Design review of a minibinder for the Marseillevirus MORN repeat-containing protein

The target is the MORN repeat-containing protein from Marseillevirus.

Target sequence: MASLKFLAALKVSTCSGVAELDDYVSQVHLFDSGESQKVPEGILDYHTYATCVLGNRFFANGDNTFFLNKRHLLDGPSDMWESGALMWRTWYRDGEKHGTETQWWCPKRKRMEGRWEDGRKVGEHKRWNRDGWLAETSVYSEDGKTEKYNIYSLSEKDKVVYSAFVKAA

Starting binder sequence: MDKLEILKEYISEEHLEKILEMAKENGEVFVFIPLPPVPKDGEEKQLILKVRINKNGEIIDMKVE

In silico complex, binder last:
């Protein structure tokens, strides 16, 4: 049986709208145990949860897959694929970015990761170079303003090259 | 010498644009740039270029400590 991790590239190029959704769904399971959304007990993967419990509709269009809720808004992971590999995942809730956004250089090598709440960046956003070394961080306040920004060395792991910050009141 | 041209020797244009946007959003920003260590009393002393930038993108203080 095919691994859930290999499913997104199959038939993605043949799924171009609602009319092909059922055929695509039968061949694709998308579950990332490292990603933010939990699936209720007794449900095998997120795709089953989203489509059978939440009533969301799964779509594939070119290299992109996503879910729409009953109001036709993004709700769940919105993914971009290259050659069968997940390269970019953004979690949405009712049309707004909400949860983790992650980009990869390749499987198992993150390029960028950060968290959103209702369309605003929050907390720490990180960027890594291709070698897996932290290259850049930004820290956002709850109102979405950048509070701190660090650039790291490409030749000495975890060494700050410079930082920019605002003073606390 | 132009303080901005000094700063550009350490910070890429892309990153400087982000720093200037931080200053505009927050009123001012402080930038700390560790410099290559210098010998002092048998040890290496870490020097830091410290820059203070106002909301208009003007460097209002620049010093090494």
């Amino acid at each position: 049986m095919a691994s859930l991790k290999f499913l997104a590239a199959l038939k993605v190029s043949t799924c171009s709208g609602v009319a092909e959704l059922d055929d695509y769904v039968s061949q694709v399971h998308l579950f990332d145990s490292g990603e933010s959304q939990k699936v209720p007990e007794g449900i095998l993967d997120y795709h089953t949860y989203a489509t059978c419990v939440l009533g969301n509709r799964f779509f594939a269009n070119g290299d992109n897959t996503f879910f729409l809720n009953k109001r036709h808004l993004l709700d769940g992971p919105s993914d971009m694929w290259e050659s069968g590999a997940l390269m970019w995942r953004t979690w949405y809730r009712d049309g707004e970015k909400h949860g983790t956004e992650t980009q990869w250089w390749c499987p198992k090598r993150k390029r960028m990761e950060g968290r959103w709440e209702d369309g605003r960046k929050v907390g720490e956003h990180k960027r890594w170079n291709r070698d897996g070394w932290l290259a850049e961080t930004s820290v956002y306040s709850e109102d979405g303003k950048t509070e701190k920004y660090n650039i790291y060395s490409l030749s000495e792991k975890d060494k700050v090259v410079y930082s920019a910050f605002v003073k606390a009141a | 010498m132009d303080k901005l041209e000094i700063l550009k020797e350490y910070i890429s244009e892309e990153h400087l644009e982000k720093i200037l946007e931080m200053a505009k959003e927050n009123g001012e920003v402080f930038v700390f740039i560790p410099l290559p260590p210098v010998p002092k009393d048998g040890e290496e002393k870490q020097l830091i270029l410290k820059v203070r930038i106002n909301k208009n993108g003007e460097i209002i203080d620049m010093k090494v400590e």

Every structure and outcome here is computed rather than measured, and each effect comes from comparing predicted interfaces.

1. The first variant puts phenylalanine in place of Pro34, a residue in the binder's first strand that only grazes the target's Val160, Val161 and Tyr162. The modelled interface improves greatly, and this becomes the running best. Phe34 packs against those residues and forms a backbone hydrogen bond with Val161. Proline has no amide hydrogen to donate and suits strands poorly, so the gain probably reflects longer strand pairing as well as added nonpolar contact. Elsewhere, binder Met22 gains packing on target Tyr149, while binder Lys18 loses its salt bridge to target Glu136.

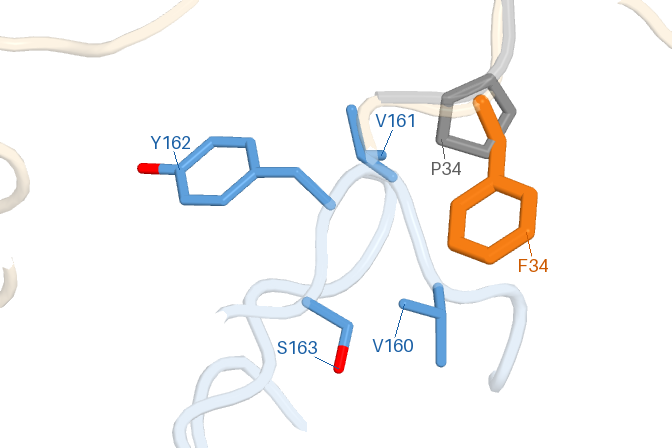
Phenylalanine in place of Pro34 beside target Val160, Val161 and Tyr162, with the old side chain gray, the new one orange and the target's residues blue. The close-ups each come from a single predicted structure, whose polar contacts are dashed; the text goes by what most predictions agree on, which may be fewer bonds.

2. Next come lysine in place of Ser12 and histidine in place of Phe32. Ser12, in a binder loop, brushes target Tyr162; Phe32, in the strand, pairs its backbone with target Ser163 and rests on target Phe165. Together the mutations are predicted to be advantageous, and both join Phe34 in the running best. The backbone of Lys12 now hydrogen-bonds to Tyr162, His32 keeps its predecessor's contacts, and binder Phe34 stops packing on Tyr162. The new bond may explain the gain, but neither mutation can be credited separately.

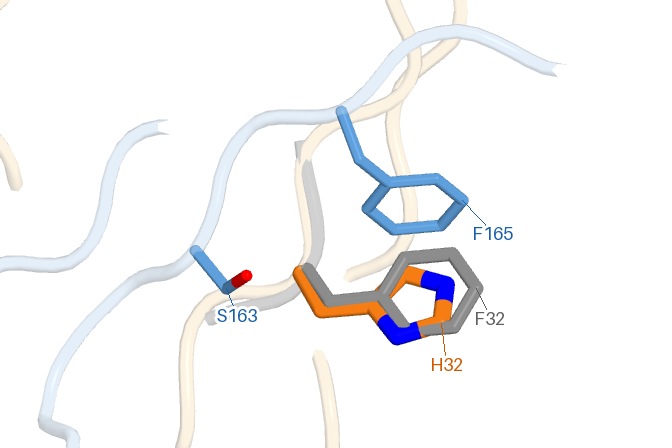
Histidine in place of Phe32, with target Ser163 and Phe165.

3. This variant has phenylalanine in place of Met22, which reaches from the binder's second helix to target Thr146, Glu147, Lys148, Tyr149 and Ala164. The modelled interface deteriorates sharply, and the variant is dropped. The binder can no longer be placed reliably, so there are no new contacts to read. A rigid ring may not fit where the slender, flexible methionine lies.

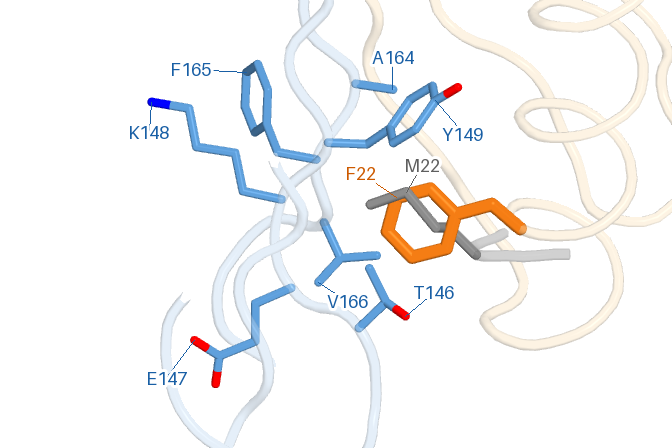
Phenylalanine in place of Met22, with target Thr146 to Tyr149 and Ala164 to Val166.

4. Aspartate goes in place of Lys18, a second-helix residue that in the running best hydrogen-bonds to target Tyr140 and Thr146 and packs on Thr146 and Tyr149. The mutation is predicted to be damaging and is not kept. Asp18 packs on and hydrogen-bonds to Tyr149, but loses the lysine's other partners and brings a negative charge close to target Glu136. Shorter reach and charge repulsion are both plausible causes.

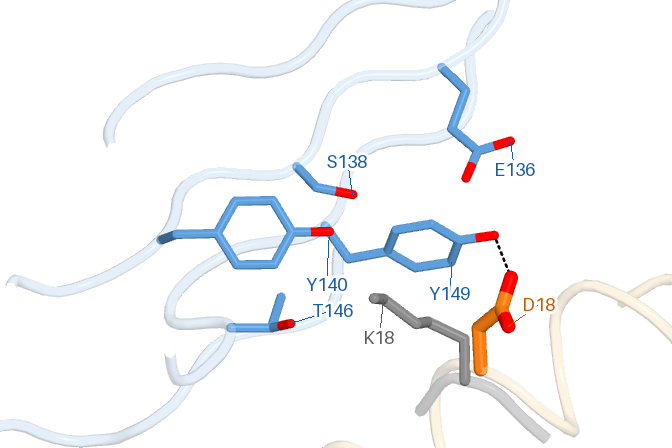
Aspartate in place of Lys18, with target Glu136, Tyr140, Thr146 and Tyr149.

5. Here the binder carries alanine in place of Met22 and methionine in place of Phe30. Met22 lies across the target's Thr146 to Tyr149 and Ala164, while Phe30, in the strand, pairs its backbone with target Phe165 and packs on Phe165 and Lys167. The pair is predicted to be severely damaging and is discarded. No dependable binding arrangement emerges. Alanine probably leaves the methionine's site underfilled, though the loss of the ring at position 30 could also be responsible.

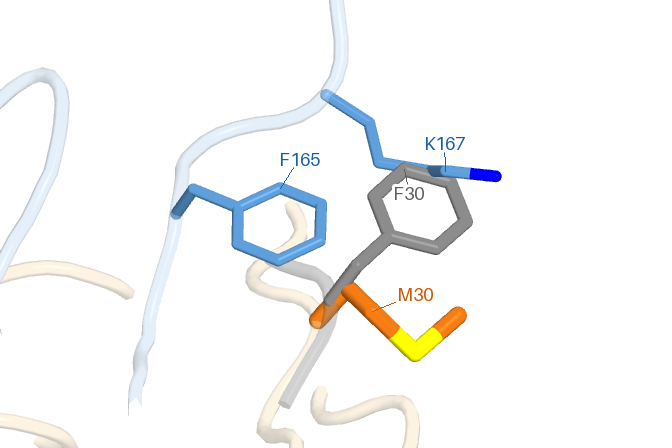
Methionine in place of Phe30, with target Phe165 and Lys167.

6. Two mutations fall in the binder's second helix: glutamate in place of Ile19 and glutamine in place of Glu25. Ile19 packs on target Tyr149 and Ala164; Glu25 lies against target Lys145 and hydrogen-bonds to the backbone of Thr146. The modelled interface deteriorates greatly, so the running best stands. Glu19 keeps the packing, extends it to target Tyr162 and hydrogen-bonds to both tyrosines, while Gln25 retains only Lys145. Binder Lys18, Met22 and Val31 pick up contacts, but binder Lys12 and His15 lose their hold on Tyr162. The likely problem is a charge in a nonpolar site, whose new bonds fail to repay the cost of shedding water, although this variant cannot separate the two mutations.

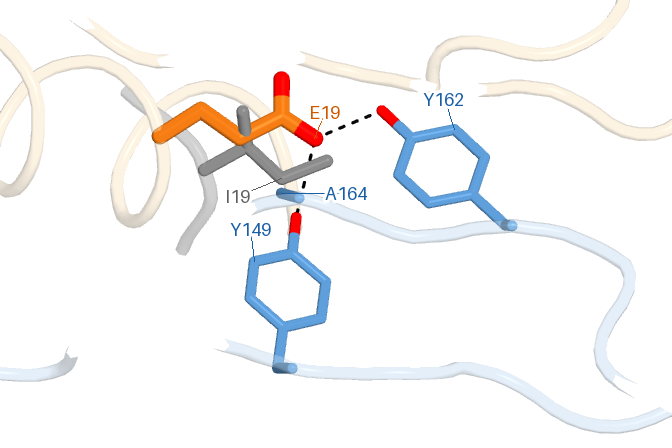
Glutamate in place of Ile19, with target Tyr149, Tyr162 and Ala164.

7. The same helix now takes glutamine in place of Met22 and phenylalanine in place of Glu25. The methionine covers target Thr146 to Tyr149 and Ala164, and the glutamate meets target Lys145 and the Thr146 backbone. This combination is predicted to be highly damaging and is set aside. The binder's position on the target becomes uncertain. Glutamine is about as long as methionine but polar, so size alone may not satisfy this site; the phenylalanine, which cannot hydrogen-bond through its side chain, may share the blame.

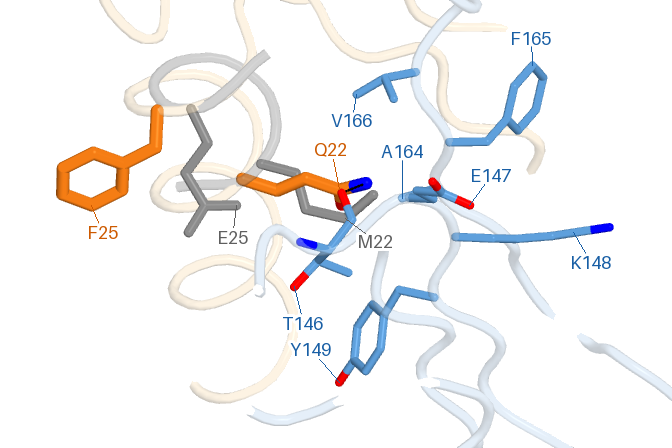
Glutamine in place of Met22 and phenylalanine in place of Glu25, with target Thr146 to Tyr149 and Ala164 to Val166.

8. Glutamine in place of Glu25 is now tried alone, at the binder's contact with target Lys145 and the Thr146 backbone. It is predicted to be tolerated, with no real gain, and the running best keeps Glu25. Gln25 preserves both contacts and adds a hydrogen bond from its backbone to Lys145, while binder Lys18 loses its bond to Thr146. The negative charge therefore seems dispensable, which points to Glu19 as the main cause of the loss in variant 6.

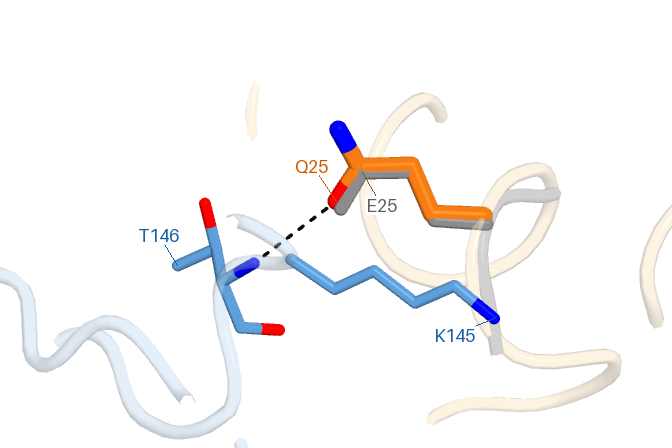
Glutamine in place of Glu25, with target Lys145 and Thr146.

9. This variant puts lysine in place of Ile11, a binder loop residue that packs on target Tyr162. The modelled interface deteriorates steeply, and the mutation is rejected. Lys11 finds no consistent partner on the target, and binder Lys12 and His15 also lose their contacts with Tyr162. The isoleucine probably provides a nonpolar seat for the tyrosine ring and helps hold its own neighbours in position.

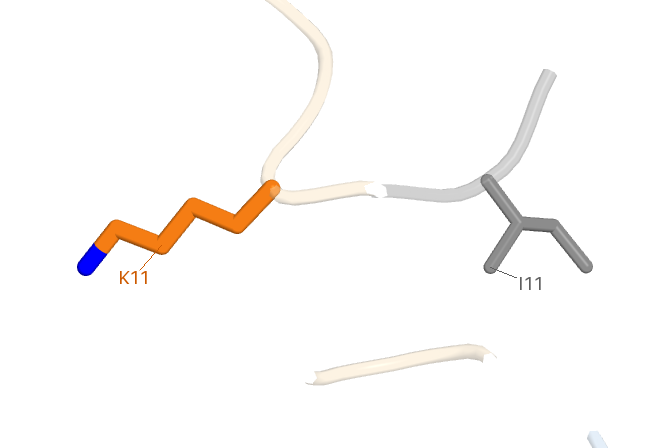
Lysine in place of Ile11, with the old binder laid onto the new pose and no target residue close enough to be drawn.

10. The binder's strand receives leucine in place of Glu28 and glutamate in place of His32. Glu28 hardly reaches target Val166, whereas His32 pairs its backbone with target Ser163 and rests on Phe165. The modelled interface is essentially unchanged, and neither mutation is adopted. Leu28 is just as marginal, and Glu32 makes the same contacts as the histidine. Position 32 appears to work largely through its backbone, leaving latitude in the side chain.

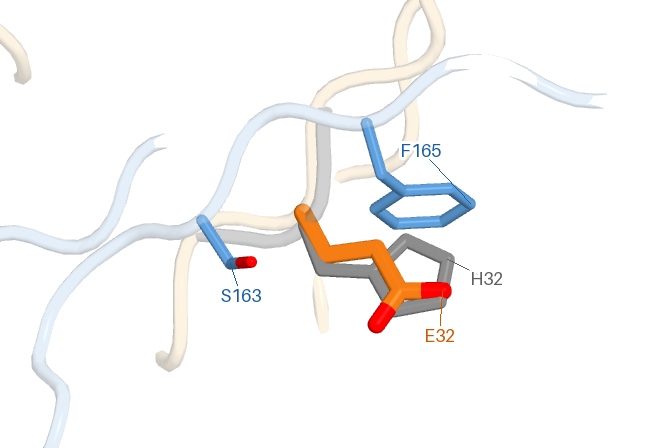
Glutamate in place of His32, with target Ser163 and Phe165.

11. Valine in place of Tyr10 is combined with methionine in place of Ile33. Tyr10, in the binder's first helix, skims target Tyr162, and Ile33 packs on it from the strand. The modelled interface deteriorates, leaving the running best as it is. Met33 still meets Tyr162, but Val10 has no lasting contact with the target. Binder Lys12 loses its bond to Tyr162, and binder Phe34 its packing on target Val161. Either mutation could have loosened this end of the interface.

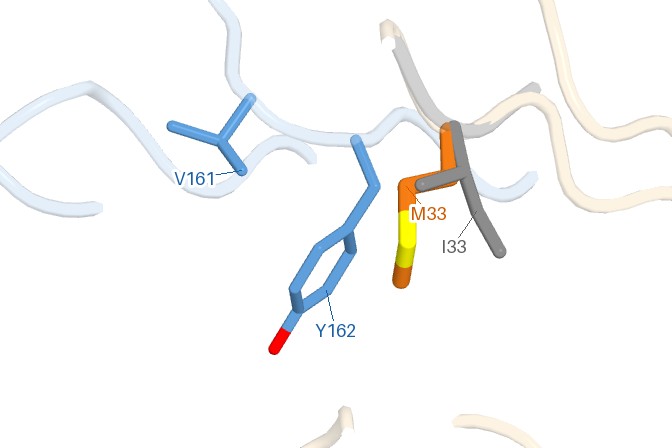
Methionine in place of Ile33, with target Val161 and Tyr162.

12. In the binder's second helix, tyrosine goes in place of Met22 and leucine in place of Asn26. Met22 spans target Thr146 to Tyr149 and Ala164; Asn26 hydrogen-bonds to the Thr146 backbone and packs on target Val166. The predicted damage is large, and the variant is abandoned. Its placement is too uncertain to describe contacts. Tyrosine may be too bulky, as phenylalanine seems to be in variant 3, and leucine cannot supply the asparagine's side-chain hydrogen bond, so either or both may be at fault.

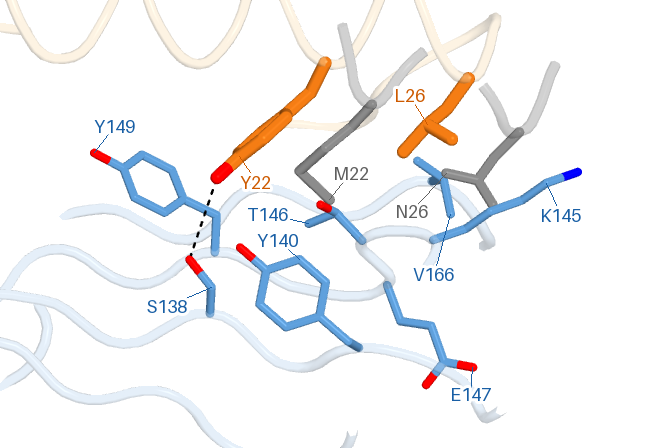
Tyrosine in place of Met22 and leucine in place of Asn26, with target Lys145, Thr146, Glu147, Tyr149 and Val166.

13. This variant has valine in place of Glu28 and valine in place of Ile33, both in the binder's strand. The glutamate only grazes target Val166, while the isoleucine packs on target Tyr162. The pair is predicted to be tolerated but brings no benefit, so it is not carried forward. Each valine repeats the old contact. Like isoleucine, valine branches close to the backbone and favors strands, which may be why it serves at position 33.

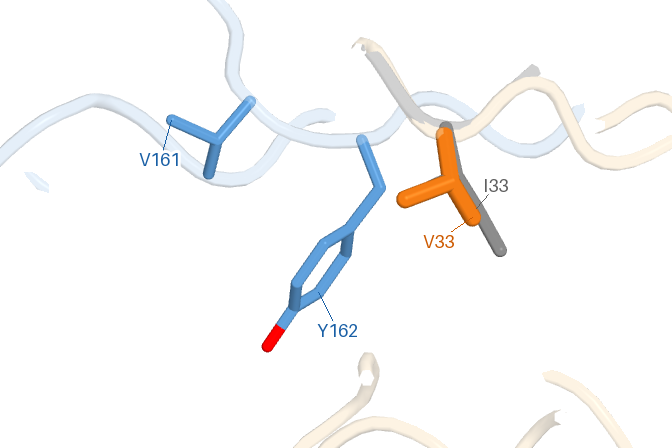
Valine in place of Ile33, with target Val161 and Tyr162.

14. Histidine in place of Phe30 comes with proline in place of Phe34, restoring the starting residue there. Both phenylalanines pair their backbones with the target, Phe30 with Phe165 and Phe34 with Val161. The first also packs on target Phe165 and Lys167, the second on Val160 and Val161. The modelled interface deteriorates greatly, and the running best is retained. His30 keeps the old contacts, but Pro34 loses the backbone bond and sits only lightly against the target. Variant 1 suggests that the proline could account for the loss, leaving the histidine's own effect unknown.

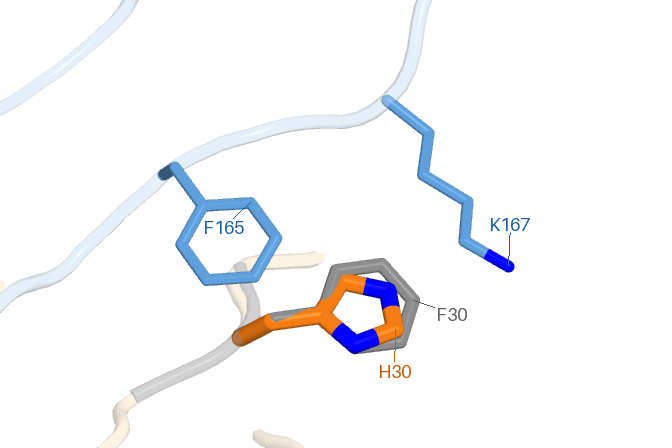
Histidine in place of Phe30, with target Phe165 and Lys167.

15. Glutamine goes in place of Val31, a binder strand residue in faint contact with target Ser163 and Ala164. The mutation is predicted to be strongly damaging and is not kept. Gln31 brushes the same residues and target Tyr162, and binder Lys12 loses its bond to that tyrosine. These small shifts do not explain so large a loss. Val31 may support the binder's own core, where a longer polar side chain would fit poorly.

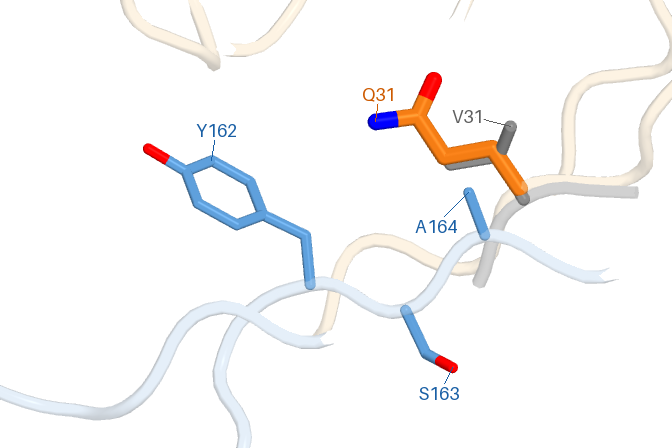
Glutamine in place of Val31, with target Tyr162, Ser163 and Ala164.

16. The binder now has valine in place of Ile11 and methionine in place of Lys18. The loop isoleucine packs on target Tyr162, and the helix lysine hydrogen-bonds to target Tyr140 and Thr146 while lying against Thr146 and Tyr149. The modelled interface deteriorates, and both mutations are dropped. Val11 still reaches Tyr162, but Met18 keeps only the packing on Tyr149. Losing the lysine's hydrogen bonds is a likely cause, consistent with variant 4, though the smaller valine may contribute.

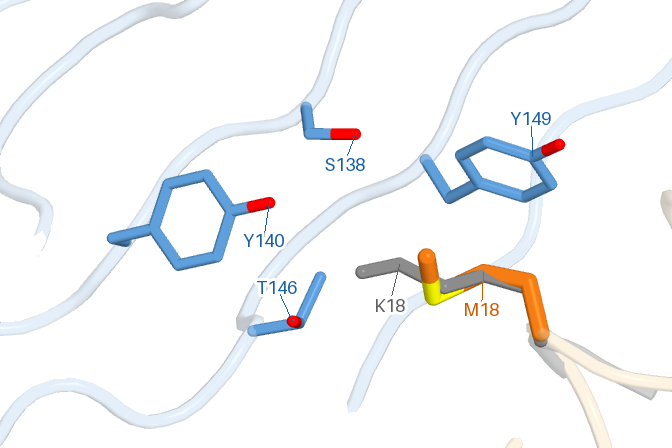
Methionine in place of Lys18, with target Tyr140, Thr146 and Tyr149.

17. This variant puts tyrosine in place of His32, where the binder's strand pairs with target Ser163 and rests on Phe165. The mutation is predicted to be neutral, and the running best keeps histidine. Tyr32 reproduces both contacts. With glutamate also accepted, this position seems fairly indifferent to size and charge, which hints that Lys12 mattered more in variant 2.

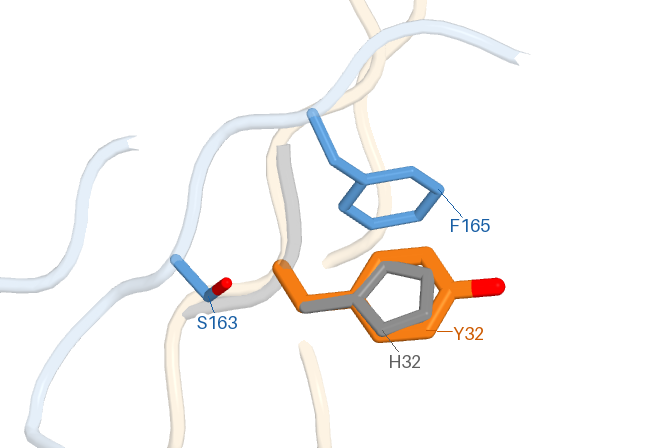
Tyrosine in place of His32, with target Ser163 and Phe165.

18. Valine in place of Ile33 is paired with tyrosine in place of Phe34. In the binder's strand, Ile33 packs on target Tyr162, while Phe34 packs on target Val160 and Val161 and pairs its backbone with Val161. The modelled interface holds steady, and the running best is unchanged. The new residues preserve all of these contacts. Tyrosine offers the same ring and backbone as phenylalanine, and its hydroxyl appears to add nothing.

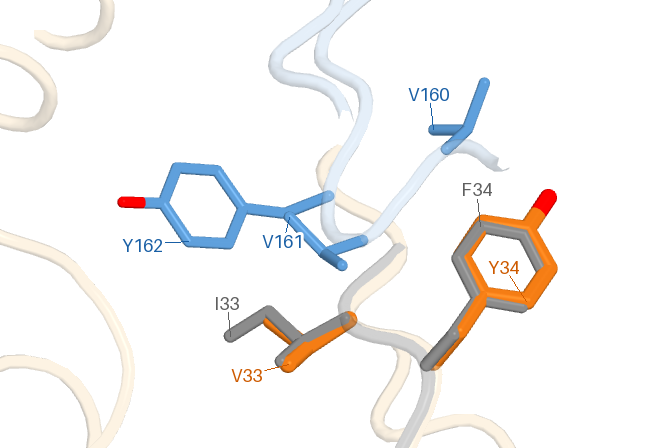
Valine in place of Ile33 and tyrosine in place of Phe34, with target Val160, Val161 and Tyr162.

The best design overall is variant 2, which carries Lys12, His32 and Phe34. Its interface is predicted with confidence and is greatly improved over that of the starting design.

Final binder sequence: MDKLEILKEYIKEEHLEKILEMAKENGEVFVHIFLPPVPKDGEEKQLILKVRINKNGEIIDMKVE

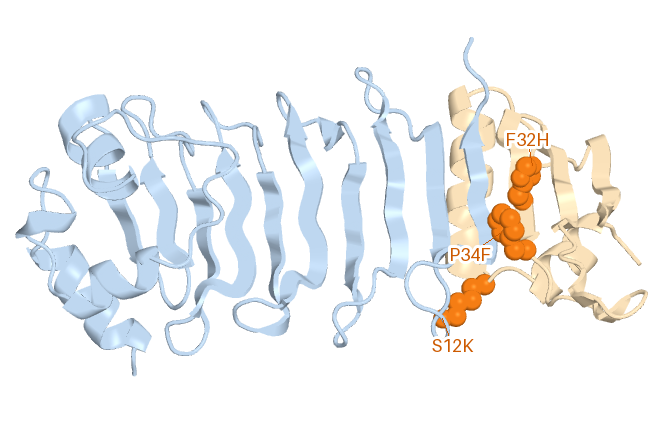
The whole final complex, with the target pale blue, the binder pale orange and the side chains that differ from the start as orange spheres.

The predictions favor a binder that lays a strand alongside the target's, with the backbones of binder positions 30, 32 and 34 bonded to target Phe165, Ser163 and Val161. Position 34 does well with phenylalanine or tyrosine and poorly with proline. Position 33 accepts isoleucine or valine, and positions 28 and 32 are permissive. Phe30 is the cautious choice, since it is only ever changed alongside another mutation.

Beside the strand, the predictions favor nonpolar packing: binder Ile11 on target Tyr162, and binder Ile19 and Met22 on target Tyr149 and Ala164. Every variant lacking Met22 loses a reliable placement, although only phenylalanine is tested alone. Polar contacts border this patch, with binder Lys12 and His15 bonding to target Tyr162, binder Lys18 to target Tyr140 and Thr146, and binder Asn26 and a glutamate or glutamine at position 25 to the Thr146 backbone. The changes to avoid, on these predictions, are a charge at binder position 11 or 19, a bulky ring at 22, an acidic residue at 18 near target Glu136, and glutamine in place of Val31.